# Reading an Acidic Interface: A Three-Helix Minibinder on a DUF7344 Domain

## The starting design and how it sits

The target is a DUF7344 domain-containing protein from Halobacteria, and the binder is an 89-residue minibinder. All structures and outcomes here are computed predictions; nothing has been measured, and whether any design really binds is unknown.

Target sequence: MDHQQQTNPDTTNELLTLLSDEYRRATIAYFRDSSESVSSLEDIADELCEEDQSEADRIAVQLHHSILPRLADSGVVNYDTKTNTAQYRGHSELEAMLDGIQHASQ

Starting design: LSRRAARRLRRARRNPRRGLRAAAGRIIFLMEQGPEAVTESQMRELEEEVELLRELKRRNPDDPEGRAVVERIERDFERFRAAWRALRA

Predicted starting complex, target first:
């Protein structure tokens, strides 16, 4: 089975655009670091706020309306709006790009 | 409890309605995949989540709506677990 996915300029630009948002990056990092396959948007919001409960509800709204739908459109997560639950699917090229961004910002 | 489950429980104690909603969502999401699709690791996650709901029920005796939600999920989970075990017999 070949895991090699040819990346063309349009796909690369879409992935870089996906990674341009701090919260989309943080959400991907959340799933990768926690090894959690399934999380509620409340779980994600709590982690992104770093214990700031006053912001958790606001971030949860952004997750529901913007962050998770955008990641779902790109196949990175499955997002079920009936249960407000996200399942991480992963995306190897995206994760490699994210690692490169984090490395360059050191 | 795992470290993840303990953290979720601590957060749920501070905001029981939010914690109940989050745990219920995760449980329903996994059960809706069907017993054939749920792995042993995911079954352990389900068991942890249901135990979190049981703890929230115990700690909030004055919440009949929350109690009813937890009890419905408990019944559904017991049927789901039985079906899951039967497939692996």
């Amino acid at each position: 089975m070949d895991h090699q996915q040819q990346t063309n300029p349009d796909t690369t630009n879409e992935l870089l655009t996906l990674l341009s948002d701090e919260y989309r990056r943080a959400t991907i990092a959340y799933f990768r670091d926690s090894s959690e396959s399934v999380s509620s948007l409340e779980d994600i919001a709590d982690e992104l706020c770093e214990e700031d409960q006053s912001e958790a509800d606001r971030i949860a709204v952004q997750l529901h309306h913007s962050i998770l739908p955008r990641l779902a459109d790109s196949g990175v997560v499955n997002y079920d709006t009936k249960t407000n639950t996200a399942q991480y699917r992963g995306h190897s090229e995206l994760e490699a790009m994210l690692d490169g961004i984090q490395h360059a910002s050191q | 409890l795992s470290r993840r489950a303990a953290r979720r429980l601590r957060r749920a104690r501070r905001n029981p309605r939010r914690g109940l909603r989050a745990a219920a969502g995760r449980i329903i999401f996994l059960m809706e995949q069907g017993p054939e699709a749920v792995t042993e690791s995911q079954m352990r996650e389900l068991e942890e989540e249901v135990e979190l709901l049981r703890e929230l029920k115990r700690r909030n005796p004055d919440d009949p709506e929350g109690r009813a939600v937890v009890e419905r999920i408990e019944r559904d989970f017991e049927r789901f677990r039985a079906a899951w075990r039967a497939l692996r017999a």

The binder lays helices 1 and 2 across a strongly acidic surface. From helix 1, Arg7 and Arg8 form salt bridges with target Glu36, Arg8 also pairs with target Asp43, and Arg11 pairs with target Glu47. From helix 2, Arg18 and Arg21 reach target Asp46 and Glu42. Further along helix 2, the surface changes character: Phe29 packs among target Val38, Asp80, Thr85 and Gln87, Ile28 packs on target Thr83, and the backbone of Gly25 hydrogen-bonds to target Thr85. Binder Glu32 sits close to target Asp80, another negative charge.

Each trial is compared with the working design, the best found up to that point.

## Helix 2 along the strands and the acidic helix

Trial 1. Glu32→Gln changes a helix 2 residue near the target's strands. What does losing its charge do?

Result: Predicted binding is greatly improved, and this becomes the working design. Glu32 had placed a negative charge near target Asp80; Gln32 only grazes that residue. Relief of repulsion is the likely reason. Elsewhere, Arg8 gains a hydrogen bond to the backbone of target Val38, while Arg26 loses one to target Ser40.

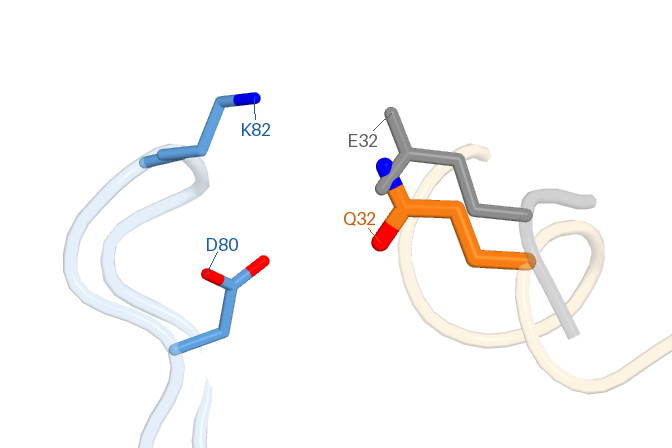
Glu32→Gln beside target Asp80 and Lys82, with the old side chain gray, the new one orange and the target's residues blue. Throughout, dashed lines are the polar contacts of just the one model drawn; some don't hold up in repeat predictions, and the text doesn't count them.

Trial 2. Arg18→Asn + Glu45→Leu alters helix 2 and helix 3 together. Can the interface accept both?

Result: The pair scores far below the working design, which stays in place. Arg18 had packed on target Glu42 and paired with target Asp46, while Glu45 had packed on target Ser37. The model cannot place the variant with confidence, so its new contacts are unreadable. Losing Arg18's positive charge may contribute, but this trial cannot separate the two substitutions.

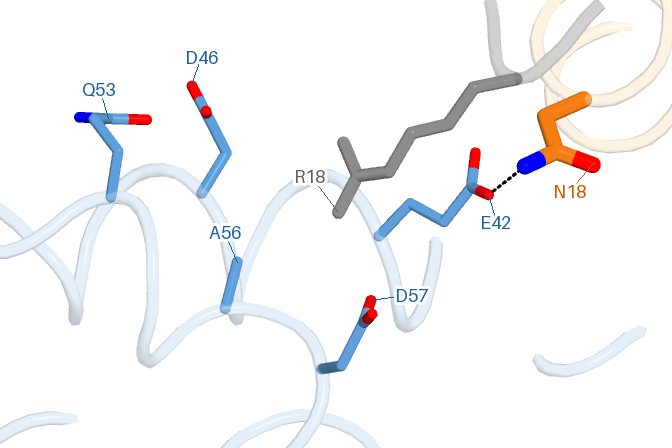
Arg18→Asn, drawn with target Glu42, Asp46, Gln53, Ala56 and Asp57.

Trial 3. Arg21→His swaps one nitrogen-rich side chain for another in helix 2. Is His an adequate stand-in?

Result: Predicted binding is sharply reduced, and the substitution is not kept. Arg21 held a salt bridge with target Glu42; for His21, no reliable placement emerges. A plausible reason is that His is shorter and mostly uncharged near neutral pH, making it a weak substitute for Arg beside an acid.

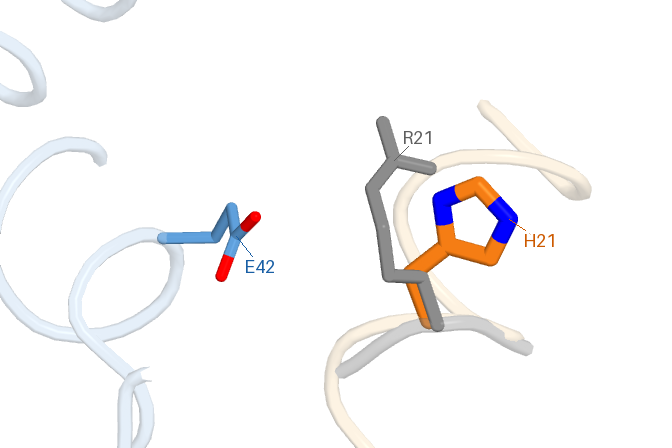
Arg21→His, drawn with target Glu42.

Trial 4. Leu30→Asn + Gln42→Asn puts smaller polar side chains on helices 2 and 3. How does the working design respond?

Result: It remains the better of the two by a wide margin. Leu30 had packed on target Val38, whereas Gln42 had only light contact with target Gln87. The variant's predicted position is too uncertain to show replacements. Polar Asn is probably a poor match for Val38, though the drop belongs to the pair.

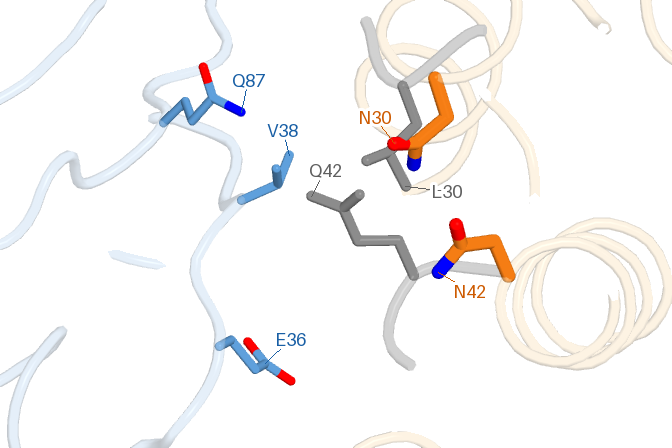
Leu30→Asn + Gln42→Asn, drawn with target Glu36, Val38 and Gln87.

Trial 5. Arg26→Ala trims a long helix 2 side chain to a methyl group. How much does that side chain matter?

Result: A great deal, by this prediction: the variant scores far below the working design and is dropped. Arg26 had packed on target Val38 and formed a salt bridge with target Asp43. Ala26 has neither the length nor the charge to do the same, which likely explains the loss, although the variant's own pose is not trustworthy.

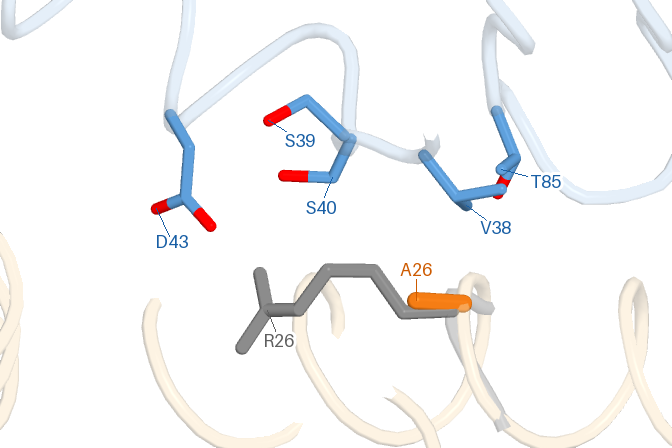
Arg26→Ala, drawn with target Val38, Ser39, Ser40, Asp43 and Thr85.

## Helix 3 at the edge of the interface

Trial 6. Gln42→Asn + Glu45→Arg shortens one helix 3 residue and reverses the charge of another. Does a new Arg help on this acidic target?

Result: Predicted binding is reduced, so the working design is unchanged. Arg45 does find partners, packing on target Glu36 and hydrogen-bonding to the backbone of target Val38. Asn42 loses Gln42's slight touch on target Gln87. Meanwhile Arg8 gives up its bond to the Val38 backbone and Arg26 its packing on Val38. One possibility is that Arg45 displaces contacts already in use, but the substitutions are not separated.

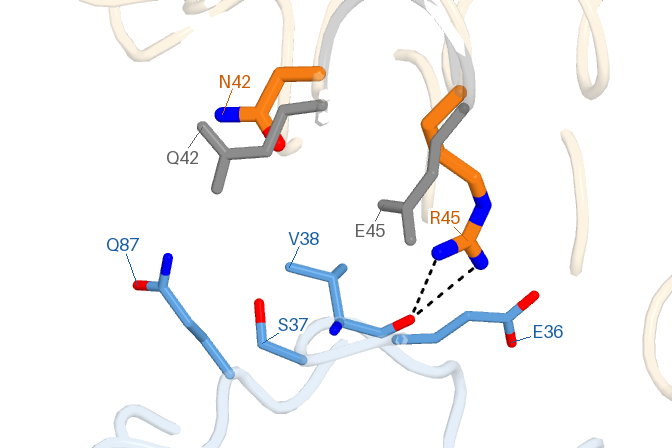
Gln42→Asn + Glu45→Arg, drawn with target Glu36, Ser37, Val38 and Gln87.

## The middle of helix 2

Trial 7. Arg18→Asn now comes alone. Is it tolerated without a partner?

Result: No; it scores far below the working design, which carries on. The packing on target Glu42 and salt bridge with target Asp46 have no visible replacement, because the complex is not confidently modelled. Asn's missing positive charge is the likely problem. This substitution alone is enough for a large predicted loss, though the effect of Glu45→Leu remains unknown.

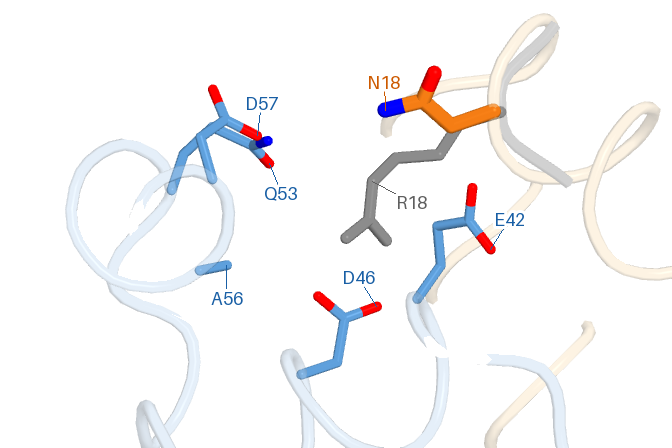
Arg18→Asn alone, drawn with target Glu42, Asp46, Gln53, Ala56 and Asp57.

Trial 8. Phe29→Arg replaces an aromatic ring in helix 2 with a charged chain. Does added positive charge pay here?

Result: Predicted binding falls steeply, and Phe29 stays. The ring had packed on target Val38, Asp80, Thr85 and Gln87. Arg29 yields no dependable pose. Although Asp80 is acidic, this site probably relies on the ring's packing, which a charged chain does not reproduce.

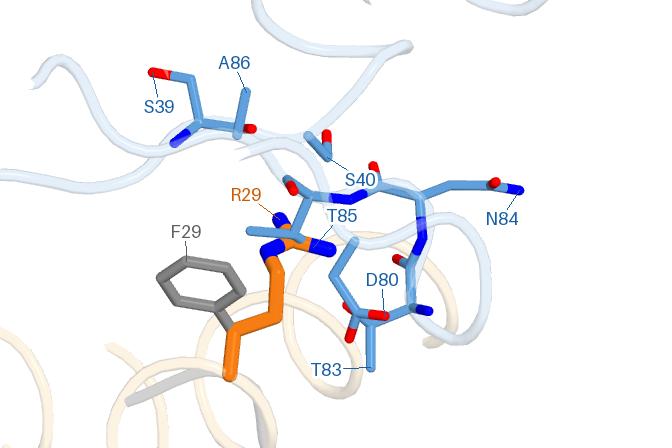
Phe29→Arg, laid onto the earlier design's pose, with target Ser39, Ser40, Asp80, Thr83, Asn84, Thr85 and Ala86.

Trial 9. Arg18→Lys keeps the positive charge in helix 2. Is charge all this position needs?

Result: Apparently not: the variant scores below the working design, and Arg18 is retained. Lys18 still packs on target Glu42, but its salt bridges go to Glu42 and Asp57 instead of Asp46. Around it, Arg8 loses its bond to the Val38 backbone and Arg11 trades target Glu47 for Asp43. Arg's larger charged group may suit this site better than Lys's.

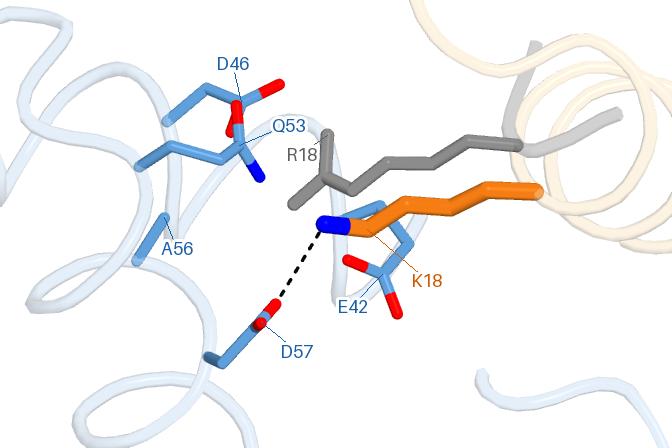
Arg18→Lys, drawn with target Glu42, Asp46, Gln53, Ala56 and Asp57.

## Helix 1 facing target Glu47

Trial 10. Arg7→Tyr offers an aromatic ring in place of a positive charge. Which does this part of helix 1 favor?

Result: Predicted binding is reduced, and the working design keeps Arg7. In that design Arg7 forms a salt bridge with target Glu47; Tyr7 merely brushes it. Arg11 also switches its salt bridge from Glu47 to target Asp46. Tyr's lack of positive charge is the likely weakness.

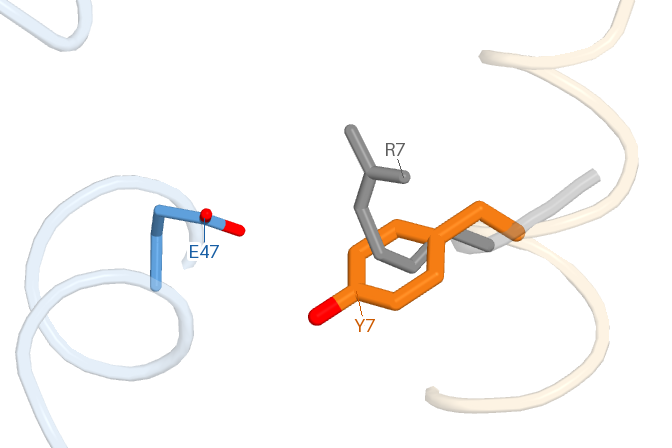
Arg7→Tyr, drawn with target Glu47.

## Helix 2 beside the target's strands

Trial 11. Gly25→Glu + Arg26→Glu introduces two acids side by side. Can this stretch of helix 2 carry them?

Result: The variant scores far below the working design and is set aside. Gly25's backbone had hydrogen-bonded to target Thr85, and Arg26 had packed on target Val38 and paired with target Asp43. Neither new residue has a reliably predicted position. Glu26 would probably repel Asp43, but Gly25→Glu's share cannot be isolated.

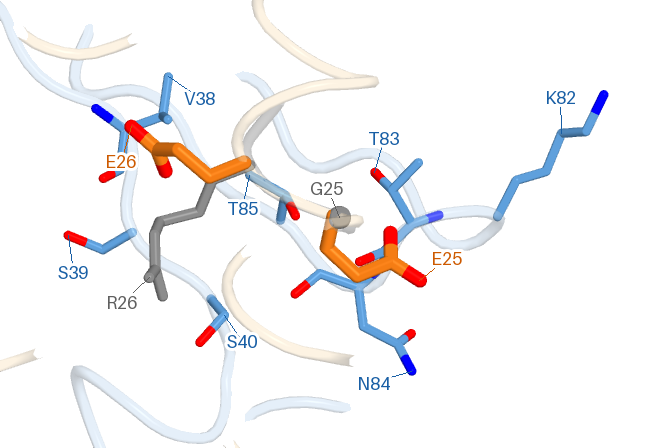
Gly25→Glu + Arg26→Glu, laid onto the earlier design's pose, with target Val38, Ser39, Ser40, Lys82, Thr83, Asn84 and Thr85.

## Helix 3 near target Glu36

Trial 12. Gln42→Glu adds a negative charge to helix 3. What follows?

Result: Predicted binding is improved, and the working design now carries Glu42 along with Gln32. Glu42 itself makes no steady contact with the target. Arg4 newly packs on target Tyr30 and pairs with target Asp33, and Arg8 packs on target Asp43. Against that, Arg8 loses its bond to the Val38 backbone and Arg26 its salt bridge with Asp43. These mixed changes do not explain the gain.

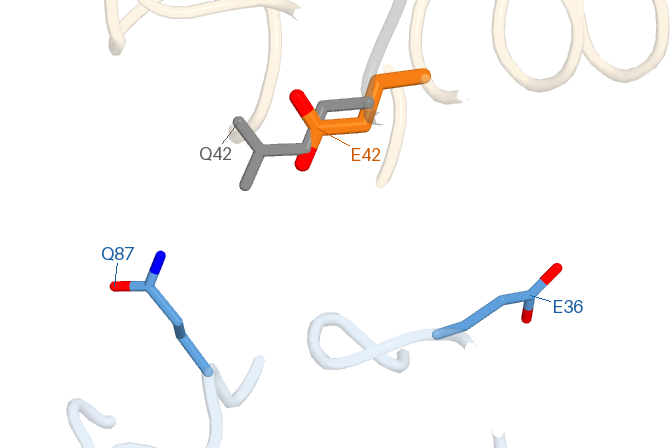
Gln42→Glu, drawn with target Glu36 and Gln87.

Trial 13. Glu45→Asp keeps the charge but shortens the side chain. Is this small change harmless?

Result: It is not; predicted binding is greatly reduced, and Glu45 remains for now. Glu45 had packed on target Glu36 despite their matching negative charges. Asp45 keeps the unfavorable charge without that packing, a likely disadvantage. Arg4 also loses its salt bridge with target Asp33.

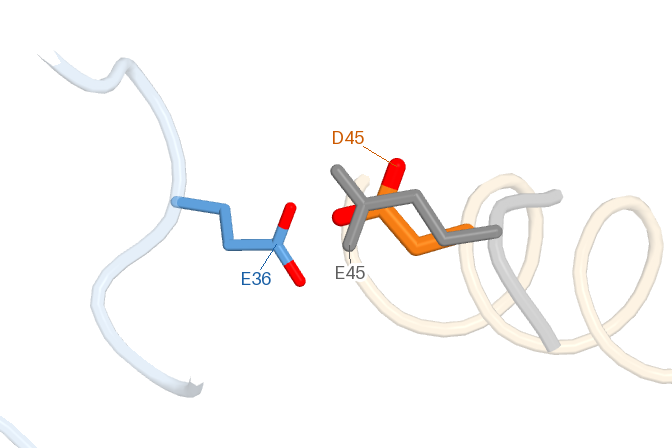
Glu45→Asp, drawn with target Glu36.

Trial 14. Ile27→Ala + Glu45→Ser shrinks one residue in helix 2 and removes a charge in helix 3. What does the combination do?

Result: It scores far above the previous best and becomes the working design. Ser45 hydrogen-bonds to target Glu36, where Glu45 had brought like charge. Removing that repulsion may help, even though Arg4 loses its salt bridge with target Asp33 and Arg8 its own with Glu36. Residue 27 has no steady target contact before or after, so its contribution stays open.

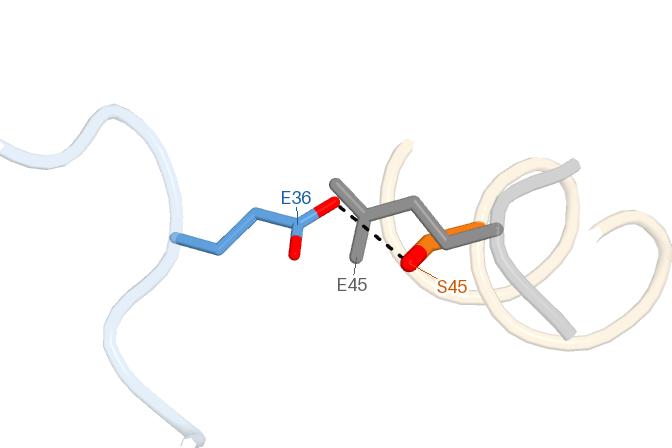
Glu45→Ser, drawn with target Glu36.

## Helix 1 and the packed face of helix 2

Trial 15. Arg7→Pro returns to helix 1. Can Pro serve at this position?

Result: Predicted binding drops far below that of the working design, so Arg7 stays. Pro7 has no steady target contact, and the salt bridge with target Glu47 disappears. Arg11 loses its Glu47 salt bridge too, and Arg4 its packing on target Tyr30. Pro both lacks the charge and generally disfavors helix interiors, a likely double cost.

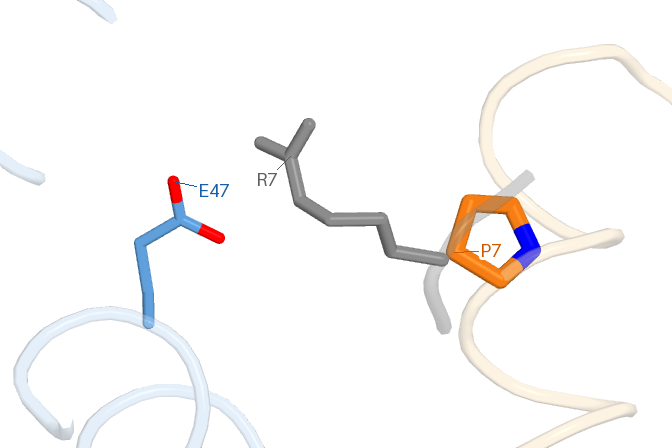
Arg7→Pro, drawn with target Glu47.

Trial 16. Arg14→Glu + Phe29→Ile reverses a helix 1 charge and replaces the helix 2 ring with a smaller hydrophobic group. Is greasy character enough at position 29?

Result: The pair is predicted to bind much less well, and the working design stands. Arg14 had only a light touch on target Glu51; Phe29 had packed broadly on target Val38, Asp80, Thr85 and Gln87. With no confident placement for the variant, its contacts cannot be compared. Ile's lack of an aromatic ring may matter, but Arg14→Glu is tangled up in the result.

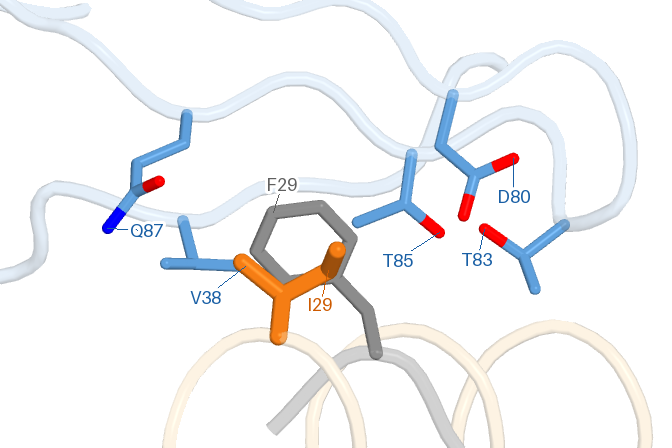
Phe29→Ile, drawn with target Val38, Asp80, Thr83, Thr85 and Gln87.

Trial 17. Ala22→Arg places a large positive residue in helix 2, close to target acids. Does it find a useful role?

Result: The prediction says no, by a large margin, and Ala22 is kept. Ala22 had packed on target Glu42; Arg22 has no trustworthy modelled arrangement. Crowding is the likely reason, since Arg is much bulkier than Ala at a site already in contact.

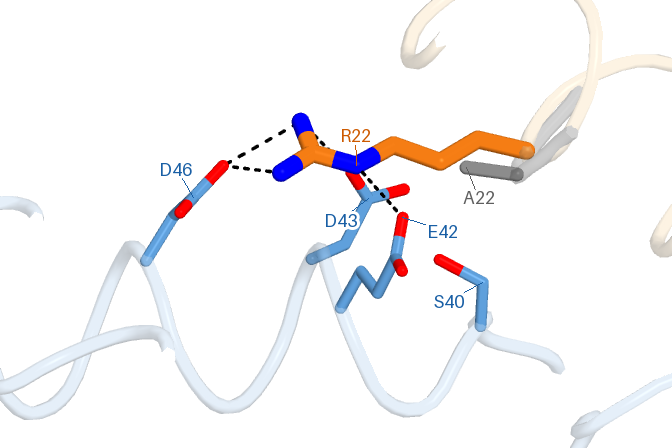
Ala22→Arg, drawn with target Ser40, Glu42, Asp43 and Asp46.

## The overall best and what this target wants

The overall best is the design from trial 14, carrying Glu32→Gln, Gln42→Glu, Ile27→Ala and Glu45→Ser. Its predicted binding is far above that of the starting design, and its interface is modelled with confidence.

Best design: LSRRAARRLRRARRNPRRGLRAAAGRAIFLMQQGPEAVTESEMRSLEEEVELLRELKRRNPDDPEGRAVVERIERDFERFRAAWRALRA

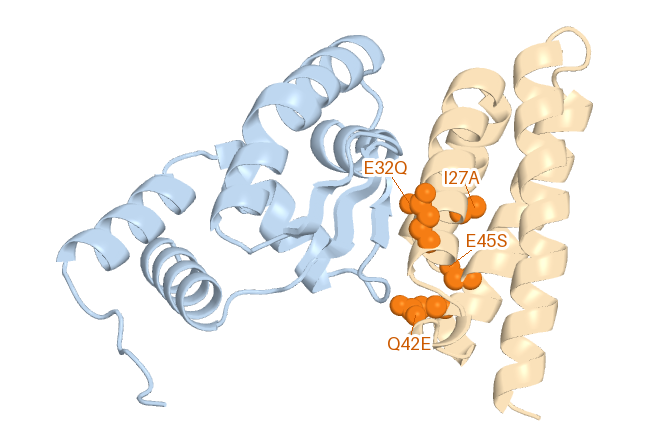
The whole final complex, with the target pale blue, the binder pale orange and the side chains that differ from the start shown as orange spheres.

The predictions favor Arg where the binder faces the target's acids. Arg7 pairs with target Glu47, Arg18 with Asp46 and Arg21 with Glu42; every replacement tried at these positions lowers predicted binding. At position 18, even Lys falls short. Arg26, which packs on target Val38 and pairs with Glu36 in the best design, also appears important.

Beside the strands, the predictions favor Phe29's aromatic packing over Arg, with Ile doubtful because it was tested only in a pair. Leu30 suits target Val38, but its replacement was also paired. Small Ala22 is favored over bulky Arg, so positive charge helps only where there is room and a suitable partner.

Negative charge is best avoided near target Asp80, where Gln32 is favored. Near target Glu36, Ser45 looks promising, but it arrived with Ala27. Glu42 is favored over Gln42 for reasons the contacts leave unclear.